Shaping a nanobody against dihydrofolate reductase

The target is a bacterial dihydrofolate reductase: MEQGMSSFICFIDAQWRIMTQGVLNAYFPEDLKTLRSNNRGRVLVLDVKTYSMLGSQIPKEITEVVILPEGFGNAAVYPAVDNLFNQDRDLFFIGDMLLYNAVVASIDRLYITQVDCQVDGMIKDSDSIFPEGELEQWECVSSSQYSESKGCSYPYSCREYKKKSL

The starting nanobody, numbered sequentially like the target: QVQLVETGGGSVQAGDSLTLSCAASERTSSLYFLGWYRQVPGKEREPVAALLIGYDTTNYADSVEGRFTISRDNAKNTMYLRMSSLKPEDTAVYYCAALKQLSRYSPGYYWGQGTQVTVSS

This is the structural model for those sequences.
Amino acid sequence: MEQGMSSFICFIDAQWRIMTQGVLNAYFPEDLKTLRSNNRGRVLVLDVKTYSMLGSQIPKEITEVVILPEGFGNAAVYPAVDNLFNQDRDLFFIGDMLLYNAVVASIDRLYITQVDCQVDGMIKDSDSIFPEGELEQWECVSSSQYSESKGCSYPYSCREYKKKSL
Amino acid sequence: QVQLVETGGGSVQAGDSLTLSCAASERTSSLYFLGWYRQVPGKEREPVAALLIGYDTTNYADSVEGRFTISRDNAKNTMYLRMSSLKPEDTAVYYCAALKQLSRYSPGYYWGQGTQVTVSS
């Protein structure tokens, strides 16, 4: 049986806060934007809030969008998502830590795009922050740095991780 | 455009039961998610109960599991929330919500106007 690759994509600021505004499409990882010769379907899986933020800026390489209900944690997300893993398609999840925690056991790759911007104020303990310690289970296999350029208001990095071997 | 209308809210005493209704303007089978959320003033809206239509499954927030039951009546295009053993902390405005896939790239996301539930000790 053939299985697609599943990835989680996280957009964070300089303080590791999950970005919920801005033009996120400019920061999508290259694997999402590159056509593949195998013609495998590419499914973007995200919550309604993230979908509304992306709007018409969803990359053309995405072949299907699946929207998840807000706020129900693993118990509500898992049945809907589990069926997606049983299909011959590449899955790309975008969301907060609730979605991450619901799928982390089943994904192959983590993409972190970190934008060199900063929001003043107190850091809140919440689902809005990607905890750096979480990366202990992941091995960075690629890192690229980009300066400010057309379509990108801030310098940013793109890091790709795979789960560590046991 | 899916319109959702909640009814059945009101004031009750702790320990009482209350059933909320959410009438949809189209068949509930055309929706892949139906759910109840609640909001206390000054706090963020929180999930209460959900129906995942394609999977015929229900989900509940921990604070209401065993006390609340979500259901639907396809003939009436209506979802229900049966609330029993109500507690003062269940006091909130209750909203129904729905998701519909309009096309492969475009979901529809719909909310009702809300109905107040007040539980006195």
């Amino acid at each position: 049986m053939e299985q697609g690759m599943s990835s989680f994509i996280c957009f964070i600021d300089a303080q590791w806060r999950i970005m919920t505004q801005g033009v996120l499409n400019a920061y999508f990882p290259e694997d999402l934007k590159t056509l593949r010769s195998n013609n495998r379907g590419r499914v973007l899986v995200l919550d309604v809030k993230t979908y509304s933020m992306l709007g018409s800026q969803i990359p053309k390489e995405i072949t299907e969008v699946v929207i998840l209900p807000e706020g129900f944690g693993n118990a509500a997300v898992y049945p809907a998502v589990d069926n997606l893993f049983n299909q011959d398609r590449d899955l790309f999840f975008i969301g907060d830590m609730l979605l991450y925690n619901a799928v982390v056991a089943s994904i192959d790759r983590l993409y972190i795009t970190q934008v060199d911007c900063q929001v003043d104020g107190m850091i809140k303990d919440s689902d809005s922050i990607f905890p750096e310690g979480e990366l202990e289970q992941w091995e960075c296999v690629s890192s690229s740095q980009y300066s400010e350029s057309k379509g990108c208001s801030y310098p940013y990095s793109c890091r790709e991780y795979k789960k560590k071997s046991l | 455009q899916v319109q959702l209308v909640e009814t059945g809210g009101g004031s009750v005493q702790a320990g009482d039961s209350l059933t909320l209704s959410c009438a949809a303007s189209e068949r509930t089978s055309s929706l892949y998610f139906l759910g109840w959320y609640r909001q206390v003033p000054g706090k963020e809206r929180e999930p209460v109960a959900a129906l995942l239509i394609g999977y015929d499954t229900t989900n509940y927030a921990d604070s209401v599991e065993g006390r609340f039951t979500i259901s639907r009546d396809n003939a009436k295009n209506t979802m229900y929330l049966r609330m029993s053993s109500l507690k003062p902390e269940d006091t909130a405005v209750y909203y129904c919500a729905a998701l519909k896939q309009l096309s492969r790239y475009s979901p529809g996301y719909y909310w009702g106007q809300g109905t107040q539930v007040t539980v006195s000790s």

Every structure and effect described here comes from computer modelling of the interface, and none is measured.

Q: Is Y32→I/Y55→M/S106→Y/P107→V, spread over the binder's three CDR loops, predicted to be deleterious to binding?

A: Yes, deleterious. Neither the start nor this variant settles into a reliable position on the target, so contacts cannot explain the loss. The start remains the working design.

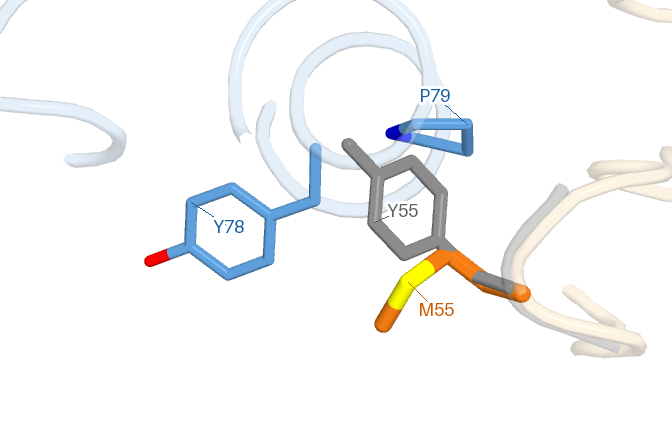
Y55→M near target Y78 and P79, with old side chains gray, new ones orange and target residues blue. The close-ups each come from a single predicted structure, whose polar contacts are dashed; a bond that most other predictions lack is treated as absent in the text.

Q: Does F33→K/L99→Y, in CDR1 and CDR3, give the target a stronger predicted partner?

A: No, a weaker one. A ring gives way to a positive charge and a leucine to a ring, but with placement still uncertain we cannot blame either. Both are dropped.

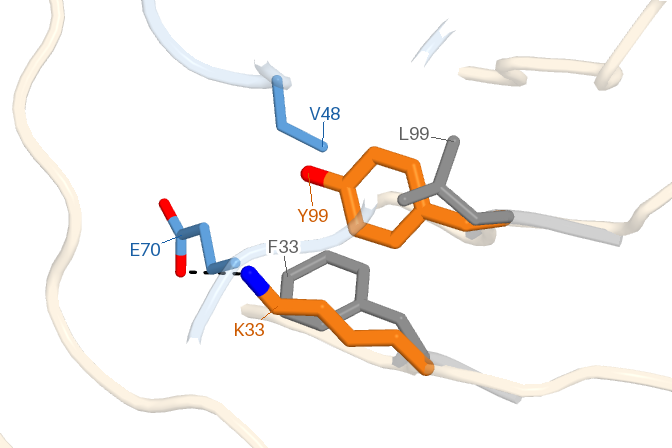
F33→K/L99→Y near target V48 and E70.

Q: Is T57→I/Q101→L, in CDR2 and CDR3, a favourable change in the model?

A: It is about neutral. Replacing these polar side chains with greasy ones yields no defined interface, and we keep the start.

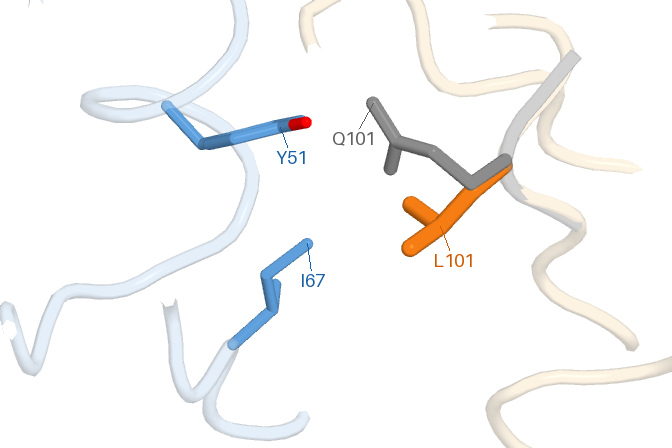
Q101→L near target Y51 and I67.

Q: Is F33→I/Y55→N/R104→E/Y105→L, across all three loops, predicted to be better, worse or the same?

A: Worse. The variant removes aromatic rings and reverses a charge, but there are still no dependable contacts to interpret. It is set aside.

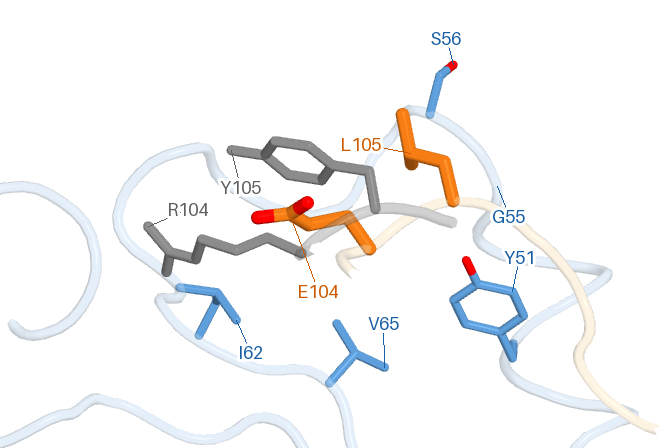
R104→E/Y105→L near target Y51, I62 and V65.

Q: What does Y32→W/T57→F/R104→P, one substitution in each loop, do to predicted engagement?

A: It strengthens engagement, and a well-defined complex appears. Binder W32 rests against target P69 and A80, while F57 covers the target's helical A75, A76 and P79. Binder P104 meets target E64 and makes a backbone hydrogen bond with V65 in the same strand.

Alanine and proline offer small nonpolar surfaces that broad rings can cover, and a proline in the binder may steady CDR3. The credit is shared, and this becomes the working design.

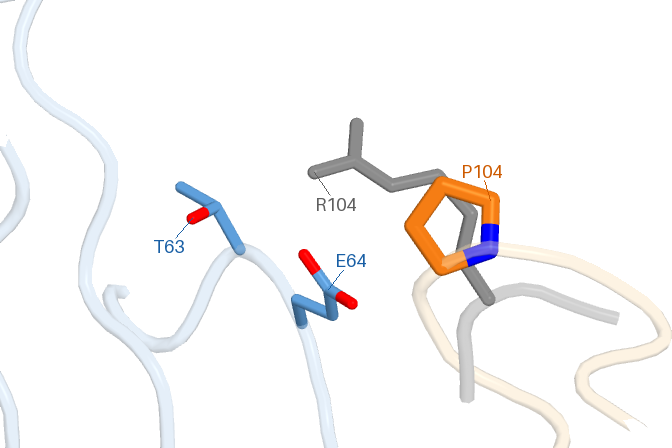
R104→P beside target T63 and E64.

Q: If the binder carried F33→I/F57→V, in CDR1 and CDR2, would its predicted binding get stronger?

A: No, it would weaken greatly. Binder F33 lay against target P69 and F72, and F57 against the helix. With smaller, branched replacements, the complex is no longer reliably placed. One or both rings probably supply essential coverage, and both stay.

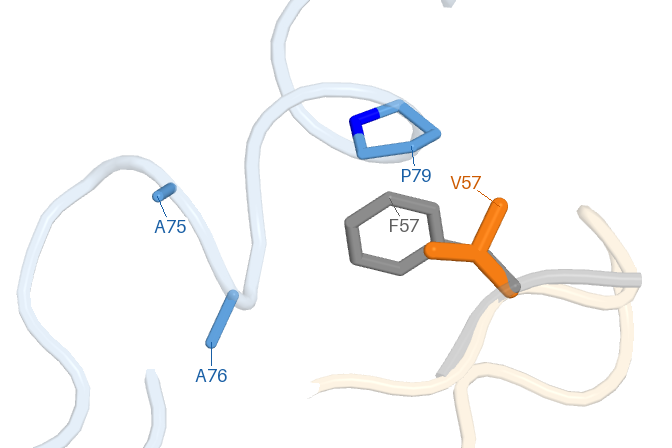
F57→V near target A75, A76 and P79.

Q: Is L99→I/L102→E, both in CDR3, expected to harm binding?

A: No, it is advantageous. Binder L99 touched target I67, L68 and P69, and isoleucine keeps I67 and P69. Position 102 has no persistent contact before or after. Glutamate may suit an exposed spot better than leucine, but the contacts do not explain the gain. We carry both forward.

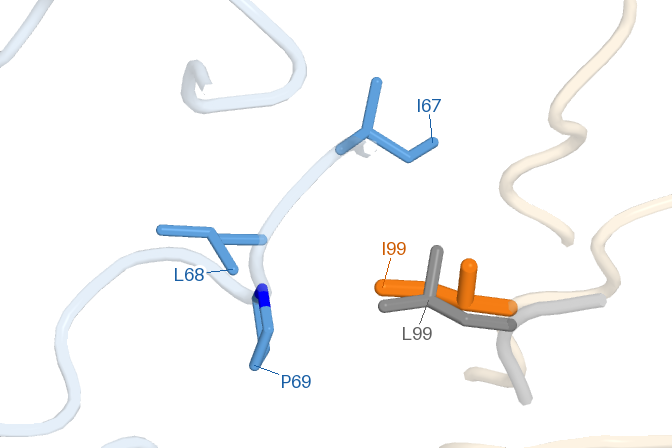
L99→I beside target I67, L68 and P69.

Q: Does P104→E/P107→L/Y109→K, all in CDR3, make a stronger partner in the model?

A: No, a far weaker one, with no trustworthy placement. Binder P104 sat against target E64, P107 against Y51, V65 and I67, and Y109 against V48, I67 and P69. Losing the prolines may loosen the loop, glutamate could repel target E64, and lysine is a poor substitute for a ring on nonpolar surface. These causes cannot be separated, and the variant is discarded.

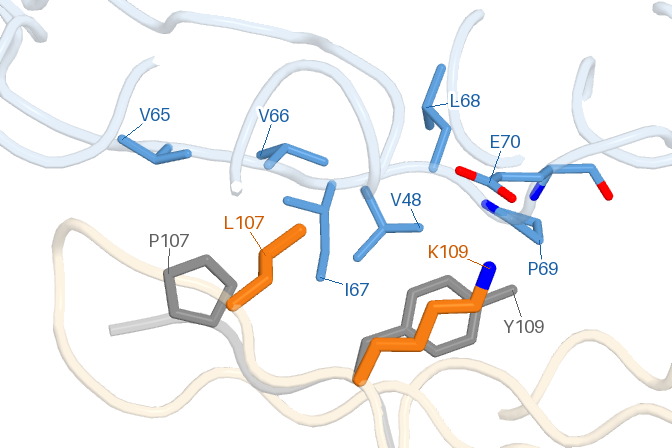
P107→L/Y109→K near target V48, V65, I67 and P69.

Q: Is G54→E/Y105→N, in CDR2 and CDR3, predicted to be favourable?

A: Yes, favourable. Binder Y105 leaned on target T63, whereas the smaller asparagine brushes Y51 and the stretch from I62 to V65. Position 54 makes no lasting contact in either form, but nearby binder L52 now reaches target V77. The loops may be settling more comfortably, though neither substitution is tested alone. Both join the working design.

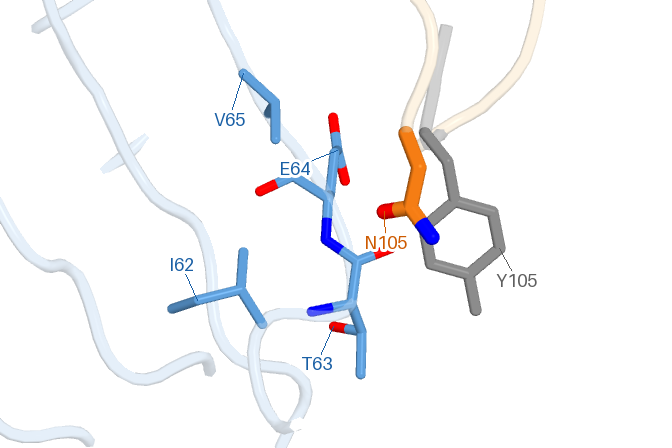
Y105→N beside target I62, T63, E64 and V65.

Q: Is W32→Y/F57→I/I99→L/N105→Y, across all three loops, expected to be better, worse or the same?

A: Far worse, and the placement becomes uncertain. Binder W32 and N105 had only light contacts, while F57 covered target A76 and P79 and I99 met I67 and P69. The variant undoes parts of several earlier gains and removes the ring at 57, so no single cause stands out. We keep the working design.

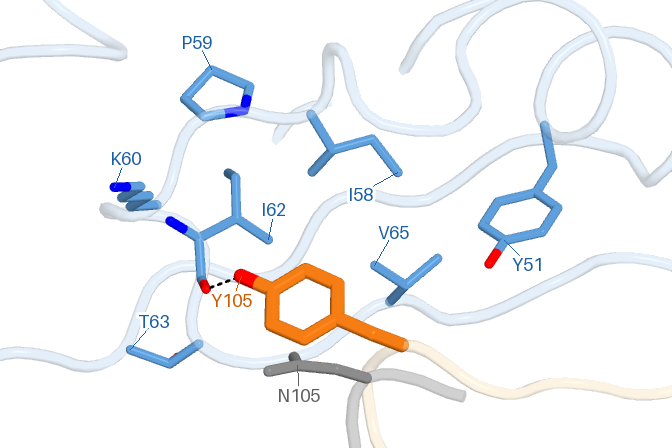
N105→Y near target Y51, I58, I62 and T63.

Q: What is the predicted consequence of F57→I/G108→L, in CDR2 and CDR3?

A: Much weaker engagement, again without a defined complex. Isoleucine lacks the flat face that binder F57 laid on target A76 and P79. Binder G108 only grazed target I67, and leucine may be too large there or may restrict the backbone. Neither is retained.

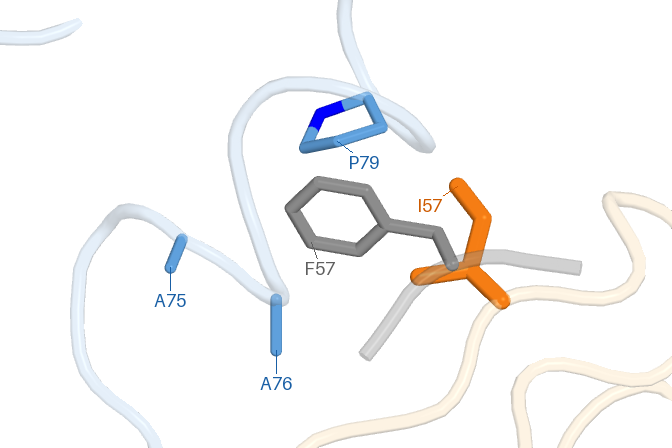
F57→I near target A75, A76 and P79.

Q: With Y55→L/F57→L in CDR2 and G108→M in CDR3, would modelled binding get stronger?

A: No, it would weaken, although the complex holds. Binder Y55 covered target P79, A80 and N83 and hydrogen bonded to N83. Leucine loses that bond and the A80 contact. Binder L57 keeps target P79 but loses A76, and M108 gives up glycine's light touch on target I67. Being nonpolar seems insufficient on this helix, where rings reach more of the surface. The working design stands.

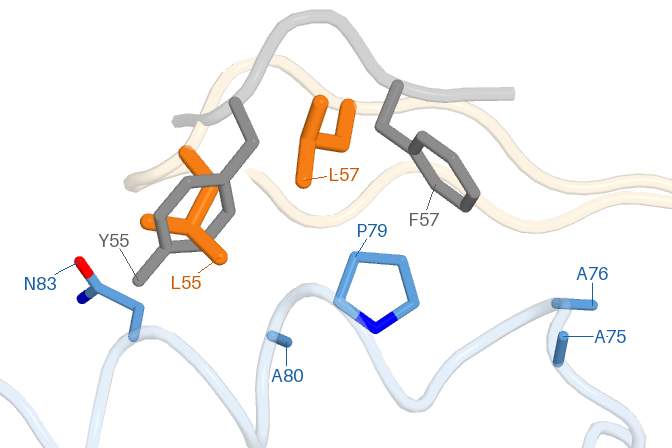
Y55→L/F57→L beside target A76, P79, A80 and N83.

Q: Is W32→Q/G108→I/Y109→W, in CDR1 and CDR3, predicted to be deleterious?

A: Yes, severely, and no reliable placement remains. Binder W32 lightly touched target I67, P69 and A80, and G108 grazed I67. Binder Y109 lay on target V48 and I67 and hydrogen bonded to the backbone of E70. Glutamine gives up nonpolar surface, isoleucine may crowd the strand, and tryptophan lacks tyrosine's hydroxyl. Any of these could matter, and all are dropped.

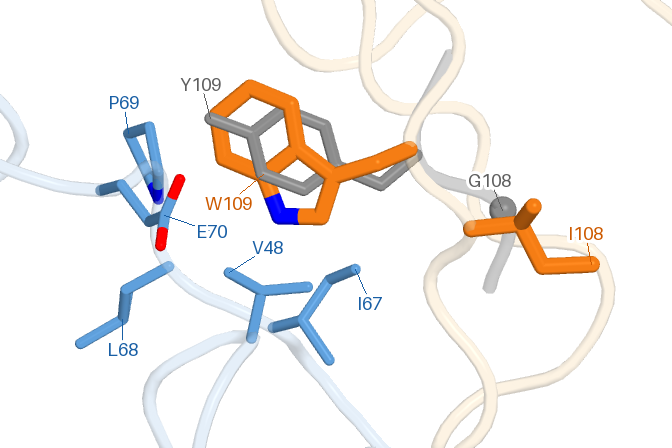
G108→I/Y109→W near target V48, I67, P69 and E70.

Q: Does L52→F/Q101→R/S103→K/G108→A, in CDR2 and CDR3, offer a stronger predicted partner?

A: Yes, a stronger one. Binder F52 trades leucine's contact with target V77 for P69, A76 and A80. Binder Q101 hydrogen bonded to the backbone of target V65. Arginine instead lies along E64 and V66, forms a salt bridge with E64 and hydrogen bonds to Q87, though it approaches the like-charged R89.

Binder K103 skims target Y51 and T63 through V65, where serine had no steady contact. Binder A108 rests on target Y51 and I67, suggesting room for a methyl group where larger side chains may not fit.

Elsewhere, binder W32 gains target V66, L84 and a hydrogen bond to the I67 backbone, while binder Y55 loses its bond to N83, P104 leaves E64, and Y37 packs less against E70. The interface shifts as a whole, and all four substitutions are carried forward.

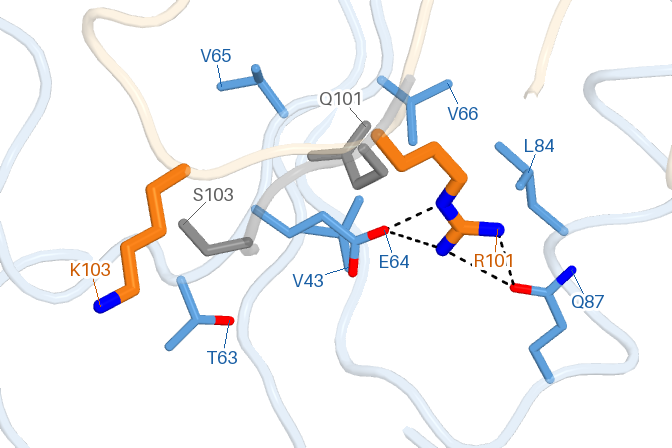
Q101→R/S103→K beside target T63, E64, V66 and Q87.

Q: Is Y55→N/Y109→W, in CDR2 and CDR3, a favourable change in the model?

A: No, it is strongly unfavourable. Binder N55 hydrogen bonds to the backbone of target P79 but gives up tyrosine's packing on P79, A80 and N83. Binder W109 meets target P69 but loses V48 and the bond to the E70 backbone. Binder R101 also loses its bond to target Q87, and A108 its contact with Y51. The new contacts apparently cannot replace the old, so both tyrosines stay.

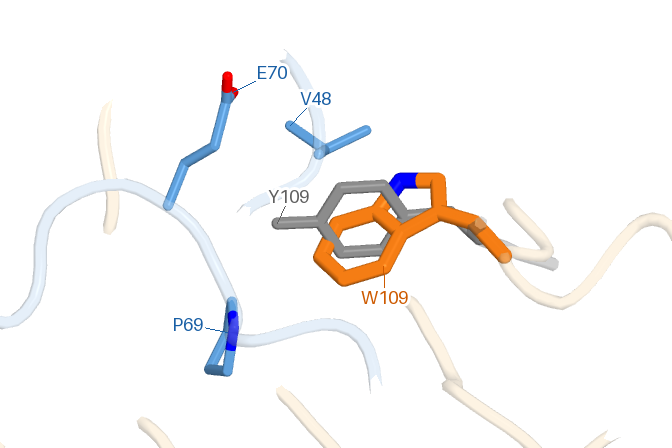
Y109→W beside target V48, P69 and E70.

The best design overall is the one completed by L52→F/Q101→R/S103→K/G108→A, with a confidently modelled interface and far better predicted binding than the start: QVQLVETGGGSVQAGDSLTLSCAASERTSSLWFLGWYRQVPGKEREPVAALFIEYDFTNYADSVEGRFTISRDNAKNTMYLRMSSLKPEDTAVYYCAAIKREKPNSPAYYWGQGTQVTVSS

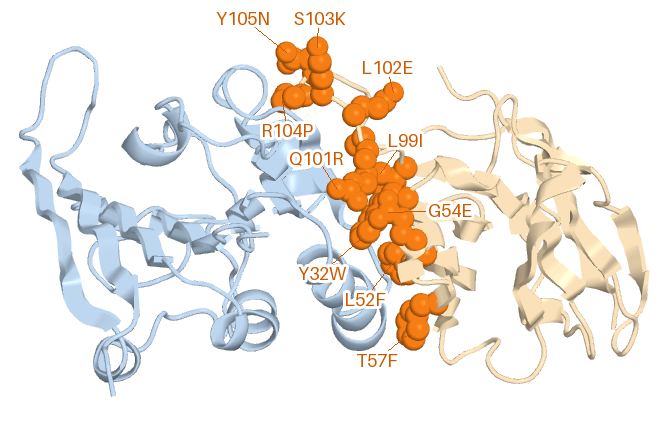
The final complex, with the target pale blue, the binder pale orange and side chains that differ from the start as orange spheres.

What does this target want? Because substitutions came in groups, the preferences at single positions are inferences. The predictions favor aromatic rings at binder positions 32, 52, 55 and 57, covering the helical surface around target A76, P79 and A80. They also favor F33 against target P69 and F72, with the framework's Y37 and P47 supporting contact with that loop.

Along the target's strand, they favor a branched nonpolar residue at binder 99 against I67, arginine at 101 opposite E64, and a backbone hydrogen bond to V65, finally supplied by E102. Further along CDR3, they favor proline at 104 against target I58, I62 and V65, small polar residues at 105 and 106 whose backbones bond to Y51, alanine at 108, and tyrosine at 109 reaching V48 and the E70 backbone.

The changes to avoid, by these predictions, are shrinking the rings at 33, 55 or 57, putting bulk at 108, and replacing Y109, even with a larger ring.